Engineer: The site on this GNAT-family acetyltransferase from Acidithiobacillus mixes aromatic and aliphatic side chains with charged ones. How does a minibinder cover the greasy surfaces without stranding polar groups away from water?

The target sequence: MTTRSQGKDIKMAHSKSLYSFRMAQKAEMIALCALINSVYRGDAAKDGWTTEADLLGGQRCDVAMLEKLSDKPDSGFLVATKEDEIIACCHVQLATATVAECGMLSVTPAWQNQGIAKALLRTAEQYSRETWQATRMRLWIIKQRPELAEYYQRRGYRLTGATLPFPDDVRYGIPRVNGLYLLALEKVIAPAA

The starting binder, 63 residues long: MYEITDADVIEVMQKNKTDDAEKYLALVLKKYPDLSPEQIKRAYNIIERLLDAMQMALYGNNQ

The two are predicted to dock like this:
Amino acid sequence: MTTRSQGKDIKMAHSKSLYSFRMAQKAEMIALCALINSVYRGDAAKDGWTTEADLLGGQRCDVAMLEKLSDKPDSGFLVATKEDEIIACCHVQLATATVAECGMLSVTPAWQNQGIAKALLRTAEQYSRETWQATRMRLWIIKQRPELAEYYQRRGYRLTGATLPFPDDVRYGIPRVNGLYLLALEKVIAPAA
Amino acid sequence: MYEITDADVIEVMQKNKTDDAEKYLALVLKKYPDLSPEQIKRAYNIIERLLDAMQMALYGNNQ
């Protein structure tokens, strides 16, 4: 823990995989945007499956959105790289003095099922704990995808009972169905001070 | 002096559907009319972070 290569490179020792974790640079937002949208469009390519495209219209994100999020204080993107190729990412931010948030967790299809999403989520938790002294990590998932709740519950997250309605602003997507809501899950990642 | 929390803001936002941070702030101030200027700024920051989180919410199942 005491040795960091310029703070950019966090190696995970599990599975003996050689992929590395770091914060994305501003110049990488085009590549991140392509990664996130490819995961979104990959889900939408399957007939008969419920995907984000079945619930919301438009691209998942654009470069300006990612740049704006990355430019805010205590907000940025973690990436996983293998041989200098970005293969996974997520957004992390400090929501309050003690609660961090993680979103847009995405792994390219070629690298799925290798534990990368789990490792990236753990890295986001560690980063938030070490950088911000966050004691809880919060996720917001869409109600219409209950399998996401099950996945994060297996990672130690619990539903909190908090919900938010989906906003009536096209910046957040154009709803294709009525009753879109977000559900909060939280995990304790450090003792309360 | 009341210290506004993310739970307080979430409760307001979950009961109200609007399209921007200024409208959410007005609703918070209606419920908590005596917040200090520091706590008003804190509430606005919480609102903006929650709106960003909604944008970045986990919709996909390809994790």
């Amino acid at each position: 823990m005491t040795t960091r290569s310029q703070g950019k490179d966090i190696k995970m020792a599990h599975s003996k995989s050689l992929y590395s974790f770091r914060m994305a640079q501003k110049a990488e937002m085009i590549a991140l945007c392509a990664l996130i949208n490819s995961v979104y469009r990959g889900d939408a390519a399957k007939d008969g499956w419920t995907t984000e495209a079945d619930l919301l219209g438009g691209q998942r994100c654009d470069v300006a959105m990612l740049e704006k999020l990355s430019d805010k204080p205590d907000s940025g993107f973690l990436v996983a790289t293998k041989e200098d190729e970005i293969i996974a990412c997520c957004h992390v931010q400090l929501a309050t003095a003690t609660v961090a948030e993680c979103g847009m967790l995405s792994v390219t299809p070629a690298w799925q099922n290798q534990g990368i999403a789990k490792a990236l989520l753990r890295t986001a938790e560690q980063y938030s704990r070490e950088t911000w002294q966050a004691t809880r990590m919060r996720l917001w998932i869409i109600k219409q995808r209950p399998e996401l709740a099950e996945y994060y519950q297996r990672r130690g997250y619990r539903l909190t009972g908090a919900t938010l309605p989906f906003p009536d602003d096209v910046r957040y997507g154009i709803p294709r169905v009525n009753g879109l809501y977000l559900l909060a899950l939280e995990k304790v990642i450090a003792p309360a001070a | 002096m009341y210290e506004i929390t993310d739970a307080d803001v979430i409760e307001v936002m979950q009961k109200n559907k609007t399209d921007d941070a200024e409208k959410y702030l007005a609703l918070v101030l209606k419920k908590y009319p005596d917040l200090s200027p520091e706590q008003i700024k804190r509430a606005y920051n919480i609102i903006e972070r929650l709106l960003d989180a909604m944008q970045m919410a986990l919709y996909g199942n390809n994790q």

Analyst: Every structure and effect on binding here is computed, not measured.

Engineer: What happens with I10T and A53V? Binder I10, in helix 1, rests on target W140, which A53, in helix 3, only grazes.

Analyst: The modelled interface deteriorates. The pose shifts and V53 meets W140, but T10 hardly reaches it. Lost hydrophobic bulk may outweigh the gain, though neither mutation is isolated.

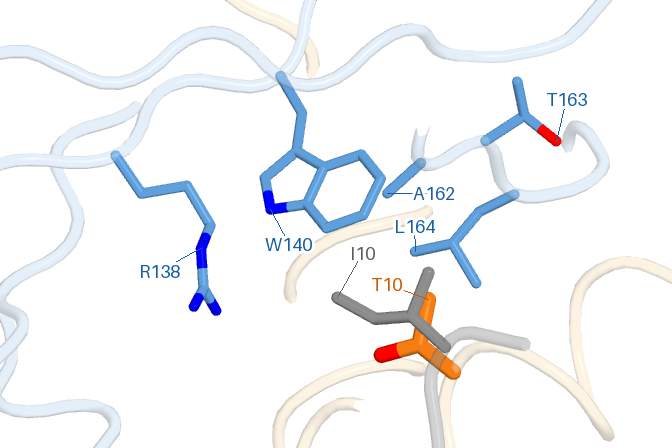
I10T near target W140 and L164, with the old side chain gray, the new one orange and target residues blue. Here and below, any dashes link polar atoms that lie close in one sampled model; the description keeps to bonds found in a majority of the models.

Engineer: And M56F with A57P, in helix 3? M56 touches target L69, F77 and H91 and hydrogen-bonds to the M104 backbone; A57 touches target W140 and L182.

Analyst: This mutant is expected to be a weaker binder. F56 keeps L69 but loses F77, H91 and that backbone bond. Proline, lacking an amide hydrogen, may also disturb the helix.

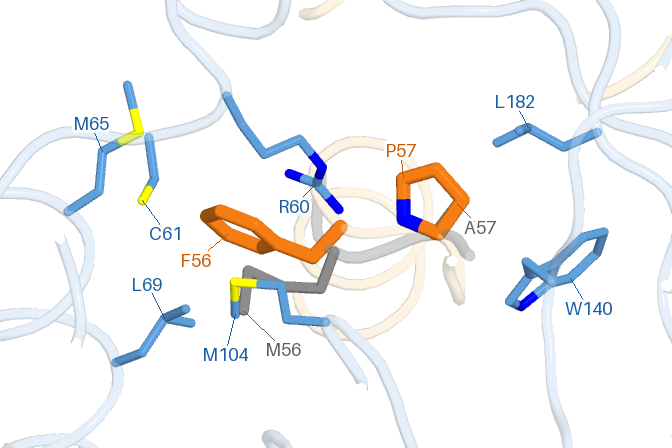
M56F and A57P with target L69, M104, W140 and L182.

Engineer: What about D20I, A53R and Q55W? Loop residue D20 has no steady partner, A53 grazes target W140, and Q55 lies against target M65 and Y172.

Analyst: The modelled interaction gets far weaker, with no reliable placement of the binder. Two much larger side chains may crowd helix 3.

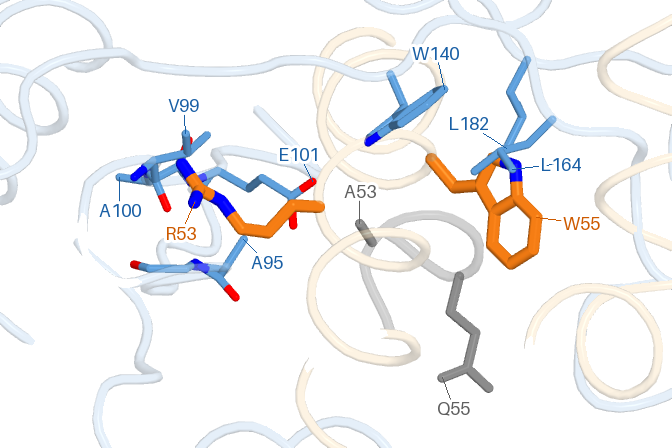
Q55W and A53R overlaid on the earlier pose, near target E101, W140 and L164.

Engineer: N16L with R49F? Loop residue N16 brushes target P165; R49, in helix 3, hydrogen-bonds to the target backbone at P73, D74 and L94.

Analyst: The pair is predicted to be strongly deleterious, leaving the pose uncertain. Phenylalanine cannot supply arginine's side-chain hydrogen bonds, a plausible cause.

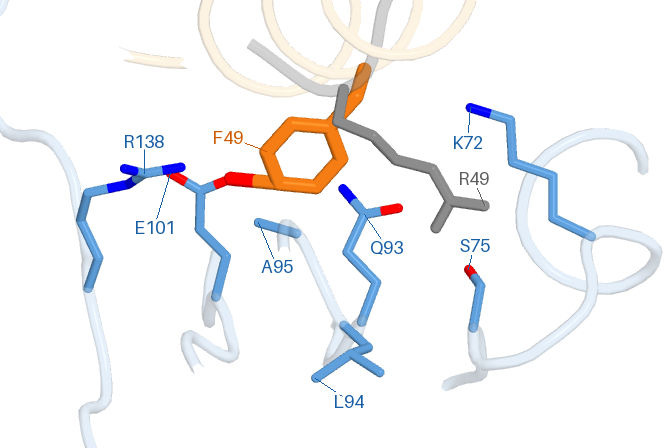
R49F near target Q93, L94, A95 and E101.

Engineer: How about D6I and N61R? D6, in helix 1, forms a salt bridge with target R138, and tail residue N61 hydrogen-bonds to target R145.

Analyst: They are expected to reduce affinity sharply, and no dependable pose emerges. Removing one arginine's counter-charge while putting positive charge near another probably hurts.

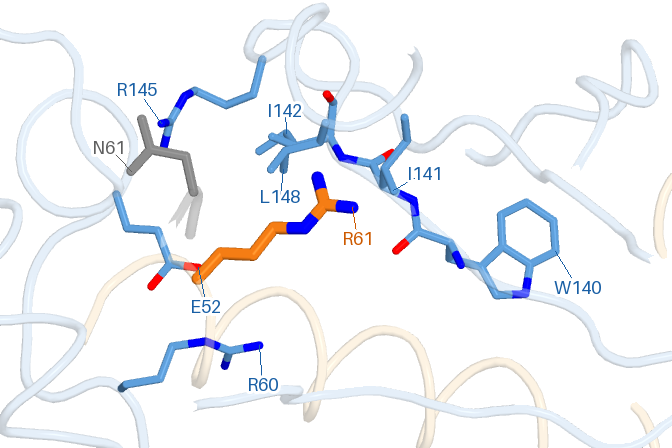
N61R overlaid on the earlier pose, near target E52, R60 and R145.

Engineer: D19N, R49M and L50F? Loop residue D19 sits by target D169, R49 bonds to the target backbone, and L50 leans on target W140.

Analyst: The modelled interface deteriorates greatly, and its geometry becomes unclear. Again the arginine's hydrogen-bond donors are gone, though the larger ring at 50 could also contribute.

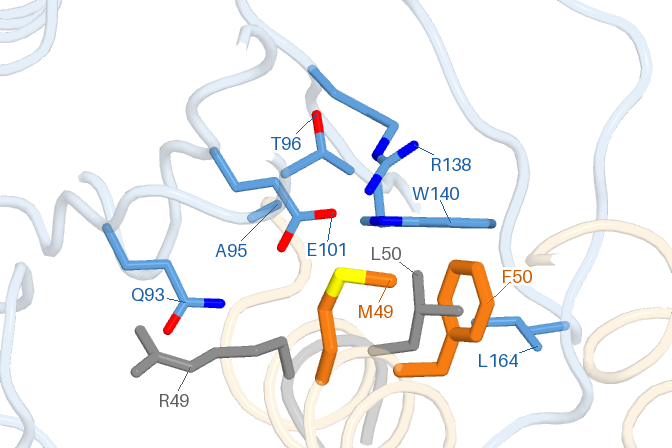
R49M and L50F with target Q93, A95 and W140.

Engineer: What of N16M and L50Q, replacing the light contact with target P165 and the leucine against target W140?

Analyst: This is expected to be a much weaker binder, without a trustworthy pose. Polar glutamine may be a poor substitute for leucine beside the indole ring.

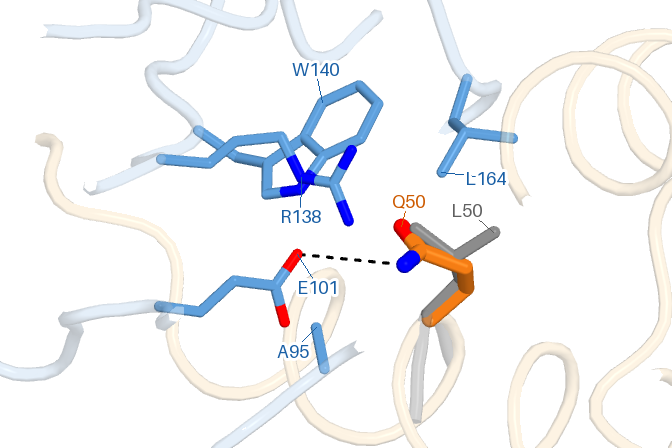
L50Q near target W140 and L164.

Engineer: And M54I, M56E and Y59K, all in helix 3? M54 touches target L164, P167 and L182; M56 reaches target H91 and M104; Y59 contacts target E52, R60, I142 and F166, among others.

Analyst: The modelled interface improves, making this the best design so far, and all three mutations carry forward. In a shifted pose, I54 adds target F166 and Y172, E56 hydrogen-bonds to H91, and K59 lies along target R60, C61, M65 and M104. Broader hydrophobic contact and the new polar bond may both help, but the credit cannot be divided.

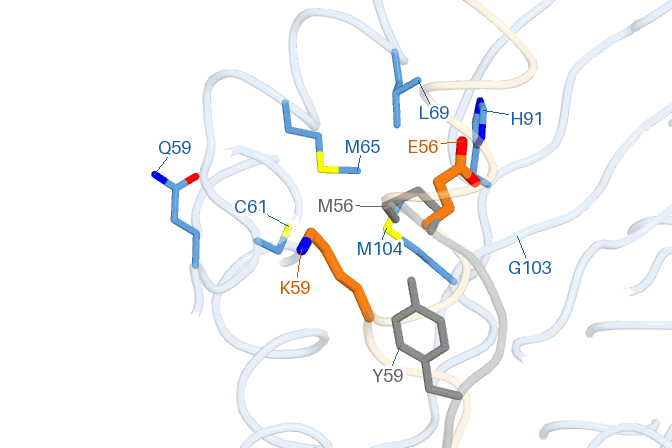
Y59K and M56E near target C61, M65, H91 and M104, with the old binder overlaid on the new pose.

Engineer: What do D52F, G60T and N61G do? D52, in helix 3, pairs with target K68 and K72. In the tail, G60 makes only glancing contacts, while N61's backbone bonds to target L105 and R145.

Analyst: They are expected to enhance affinity, and all are kept. F52 lies on target M65, K68 and L69, while binder E48 takes over both lysine salt bridges. T60's backbone bonds to R145, and G61 makes little contact. Covering a greasy patch while preserving charge pairing may explain the gain.

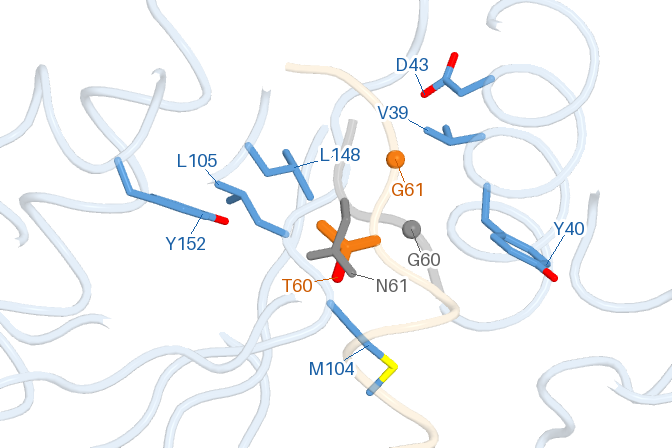
N61G and G60T near target V39, Y40, L105 and L148.

Engineer: D6E, D19S and Q63N? D6 pairs with target R138, and D19 now with target R171. Terminal Q63 rests on target L105, A117 and Y151, with a backbone bond to N113.

Analyst: The modelled interaction gets weaker. E6 keeps R138 but approaches target E101, which loses its salt bridge to binder R49. The R171 and N113 links also go, so several causes are possible.

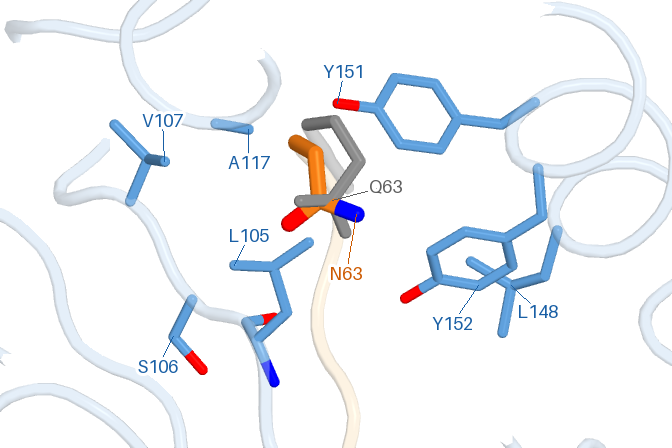
Q63N with target L105, A117 and Y151.

Engineer: How about K17I and L50Y? Loop residue K17 skims target D168, and L50 now touches target L164.

Analyst: Predicted affinity falls steeply, and the binder has no convincing placement. Every mutant replacing L50 fares badly, suggesting that aliphatic leucine fits best, though each has other mutations too.

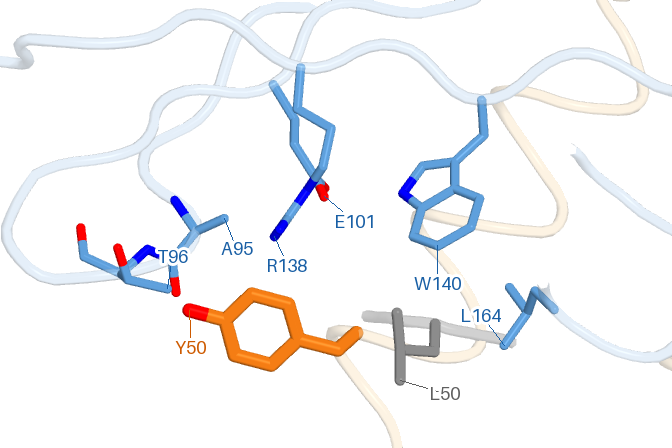
L50Y overlaid on the earlier pose, near target R138, W140 and L164.

Engineer: And A53I, A57I and Q63N? A53 sits on target W140, A57 on target I141 and L182, and Q63 on target L105, A117 and Y151.

Analyst: The combination is predicted to be deleterious. Both isoleucines touch W140, but I57 loses I141; N63 gains hydrogen bonds yet leaves A117 and Y151. Extra helix bulk or the shorter terminal side chain could be responsible.

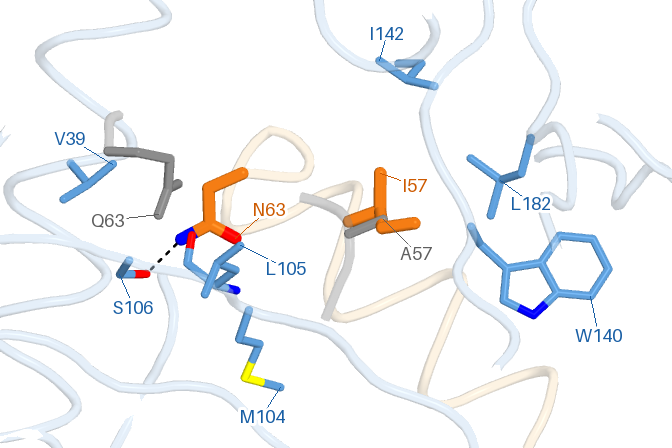
Q63N and A57I near target L105, W140 and L182, with the old binder overlaid on the new pose.

Engineer: K17G, K59P and Q63M? K17 skims target D168, K59 touches target C61 and M104, and Q63 lies by target L105 and Y151.

Analyst: The modelled interaction becomes much weaker, with no clear pose. Proline may distort the end of helix 3 and misdirect the tail.

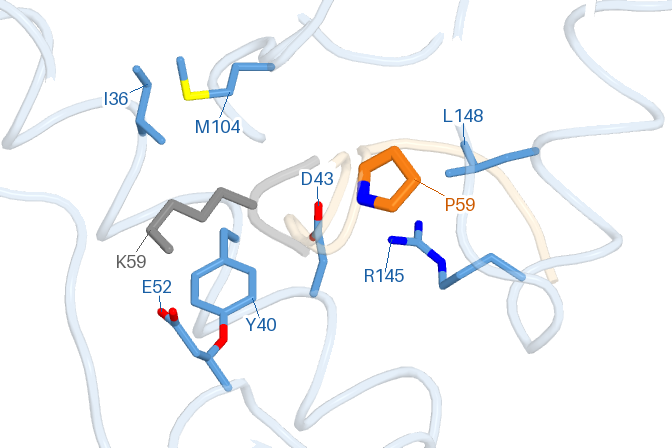
K59P overlaid on the earlier pose, near target Y40, M104 and R145.

Engineer: What about D6M, K17E and N62W? D6 pairs with target R138, K17 is near target D168, and tail residue N62 hydrogen-bonds to target D43, D47 and R145.

Analyst: A far weaker binder is expected, and its contacts cannot be trusted. A lost salt bridge, repulsion from D168 and a bulky ring among polar partners are all plausible reasons.

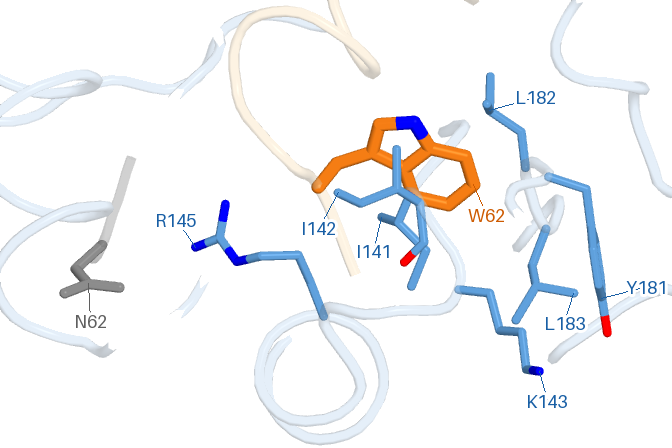
N62W overlaid on the earlier pose, near target I142, K143 and R145.

Engineer: D19G with L51N? D19 touches target P167 and Y172 and pairs with R171, but lies near acidic D169. Binder L51, in helix 3, has no consistent target contact.

Analyst: These are predicted to be beneficial, giving a new best design so far. G19's backbone bonds to Y172, which N51 just brushes, and binder K17 gains a backbone bond to target D168. Glycine may relieve repulsion and let the loop settle, although N51 could contribute.

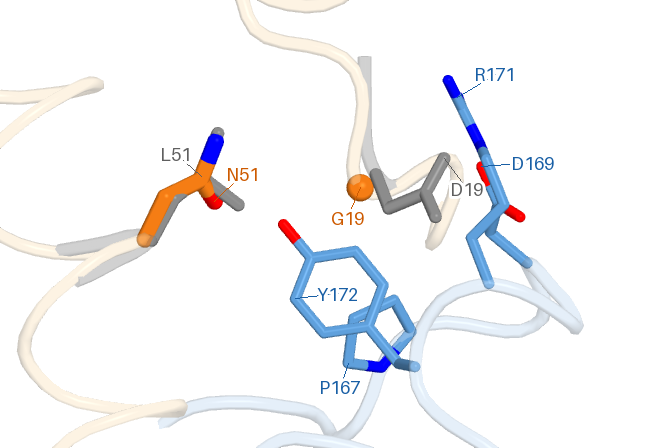
D19G and L51N with target P167, D169, R171 and Y172.

Engineer: And T18R, I54V and L58M? Loop residue T18 grazes target P167 and D169. In helix 3, I54 contacts target F166, P167 and L182, and L58 contacts target I142 and F166.

Analyst: The modelled interface deteriorates markedly. R18 pairs with target D168, V54 keeps the same partners, and M58 trades F166 for target E52 and L56. Binder E48 loses its bridge to target K72, but these contacts hardly explain so large a drop.

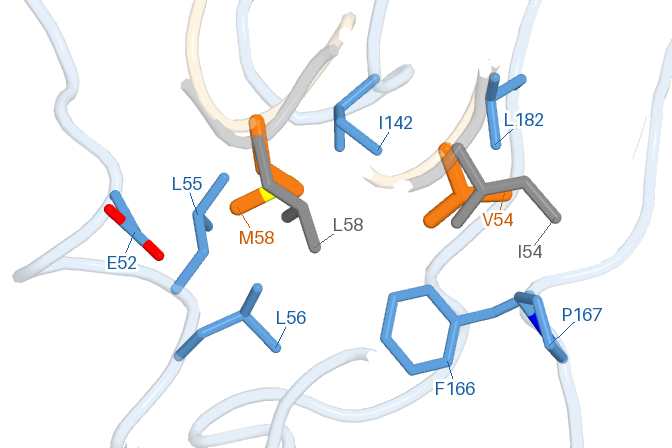
L58M and I54V with target E52, L56, I142, F166 and L182.

Engineer: Which design comes out best overall?

Analyst: The one carrying D19G, L51N, D52F, M54I, M56E, Y59K, G60T and N61G. It is expected to be a far stronger binder than the start, and its interface is predicted with confidence.

Its sequence: MYEITDADVIEVMQKNKTGDAEKYLALVLKKYPDLSPEQIKRAYNIIERLNFAIQEALKTGNQ

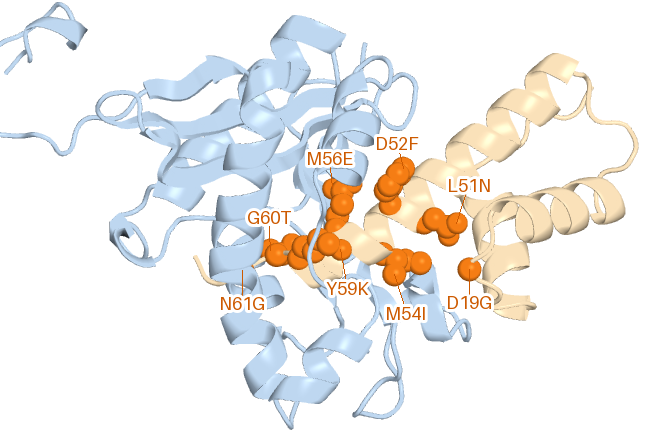
The final complex, with the target pale blue, the binder pale orange and side chains that differ from the start as orange spheres.

Engineer: So what does this target want from a binder?

Analyst: The predictions favor hydrophobic side chains along helix 3: L50 against target W140 and L164, F52 over target M65 and L69, and I54 and L58 around target F166, with small alanines at 53 and 57.

They also favor matched polar partners: binder D6 with target R138, E48 with K72, R49 with E101, and E56 with H91. Binder K59 offers a long side chain to target M104, and glycine suits loop position 19. In the tail, T60 and N62 hydrogen-bond to target R145, while Q63 reaches target Y151.

Since the mutations come in groups, single-position rules remain inferences. With that caution, the predictions favor avoiding prolines in helix 3, aromatic or polar replacements at 50, extra bulk at 53 and 57, and hydrophobic replacements for D6, R49 or N62.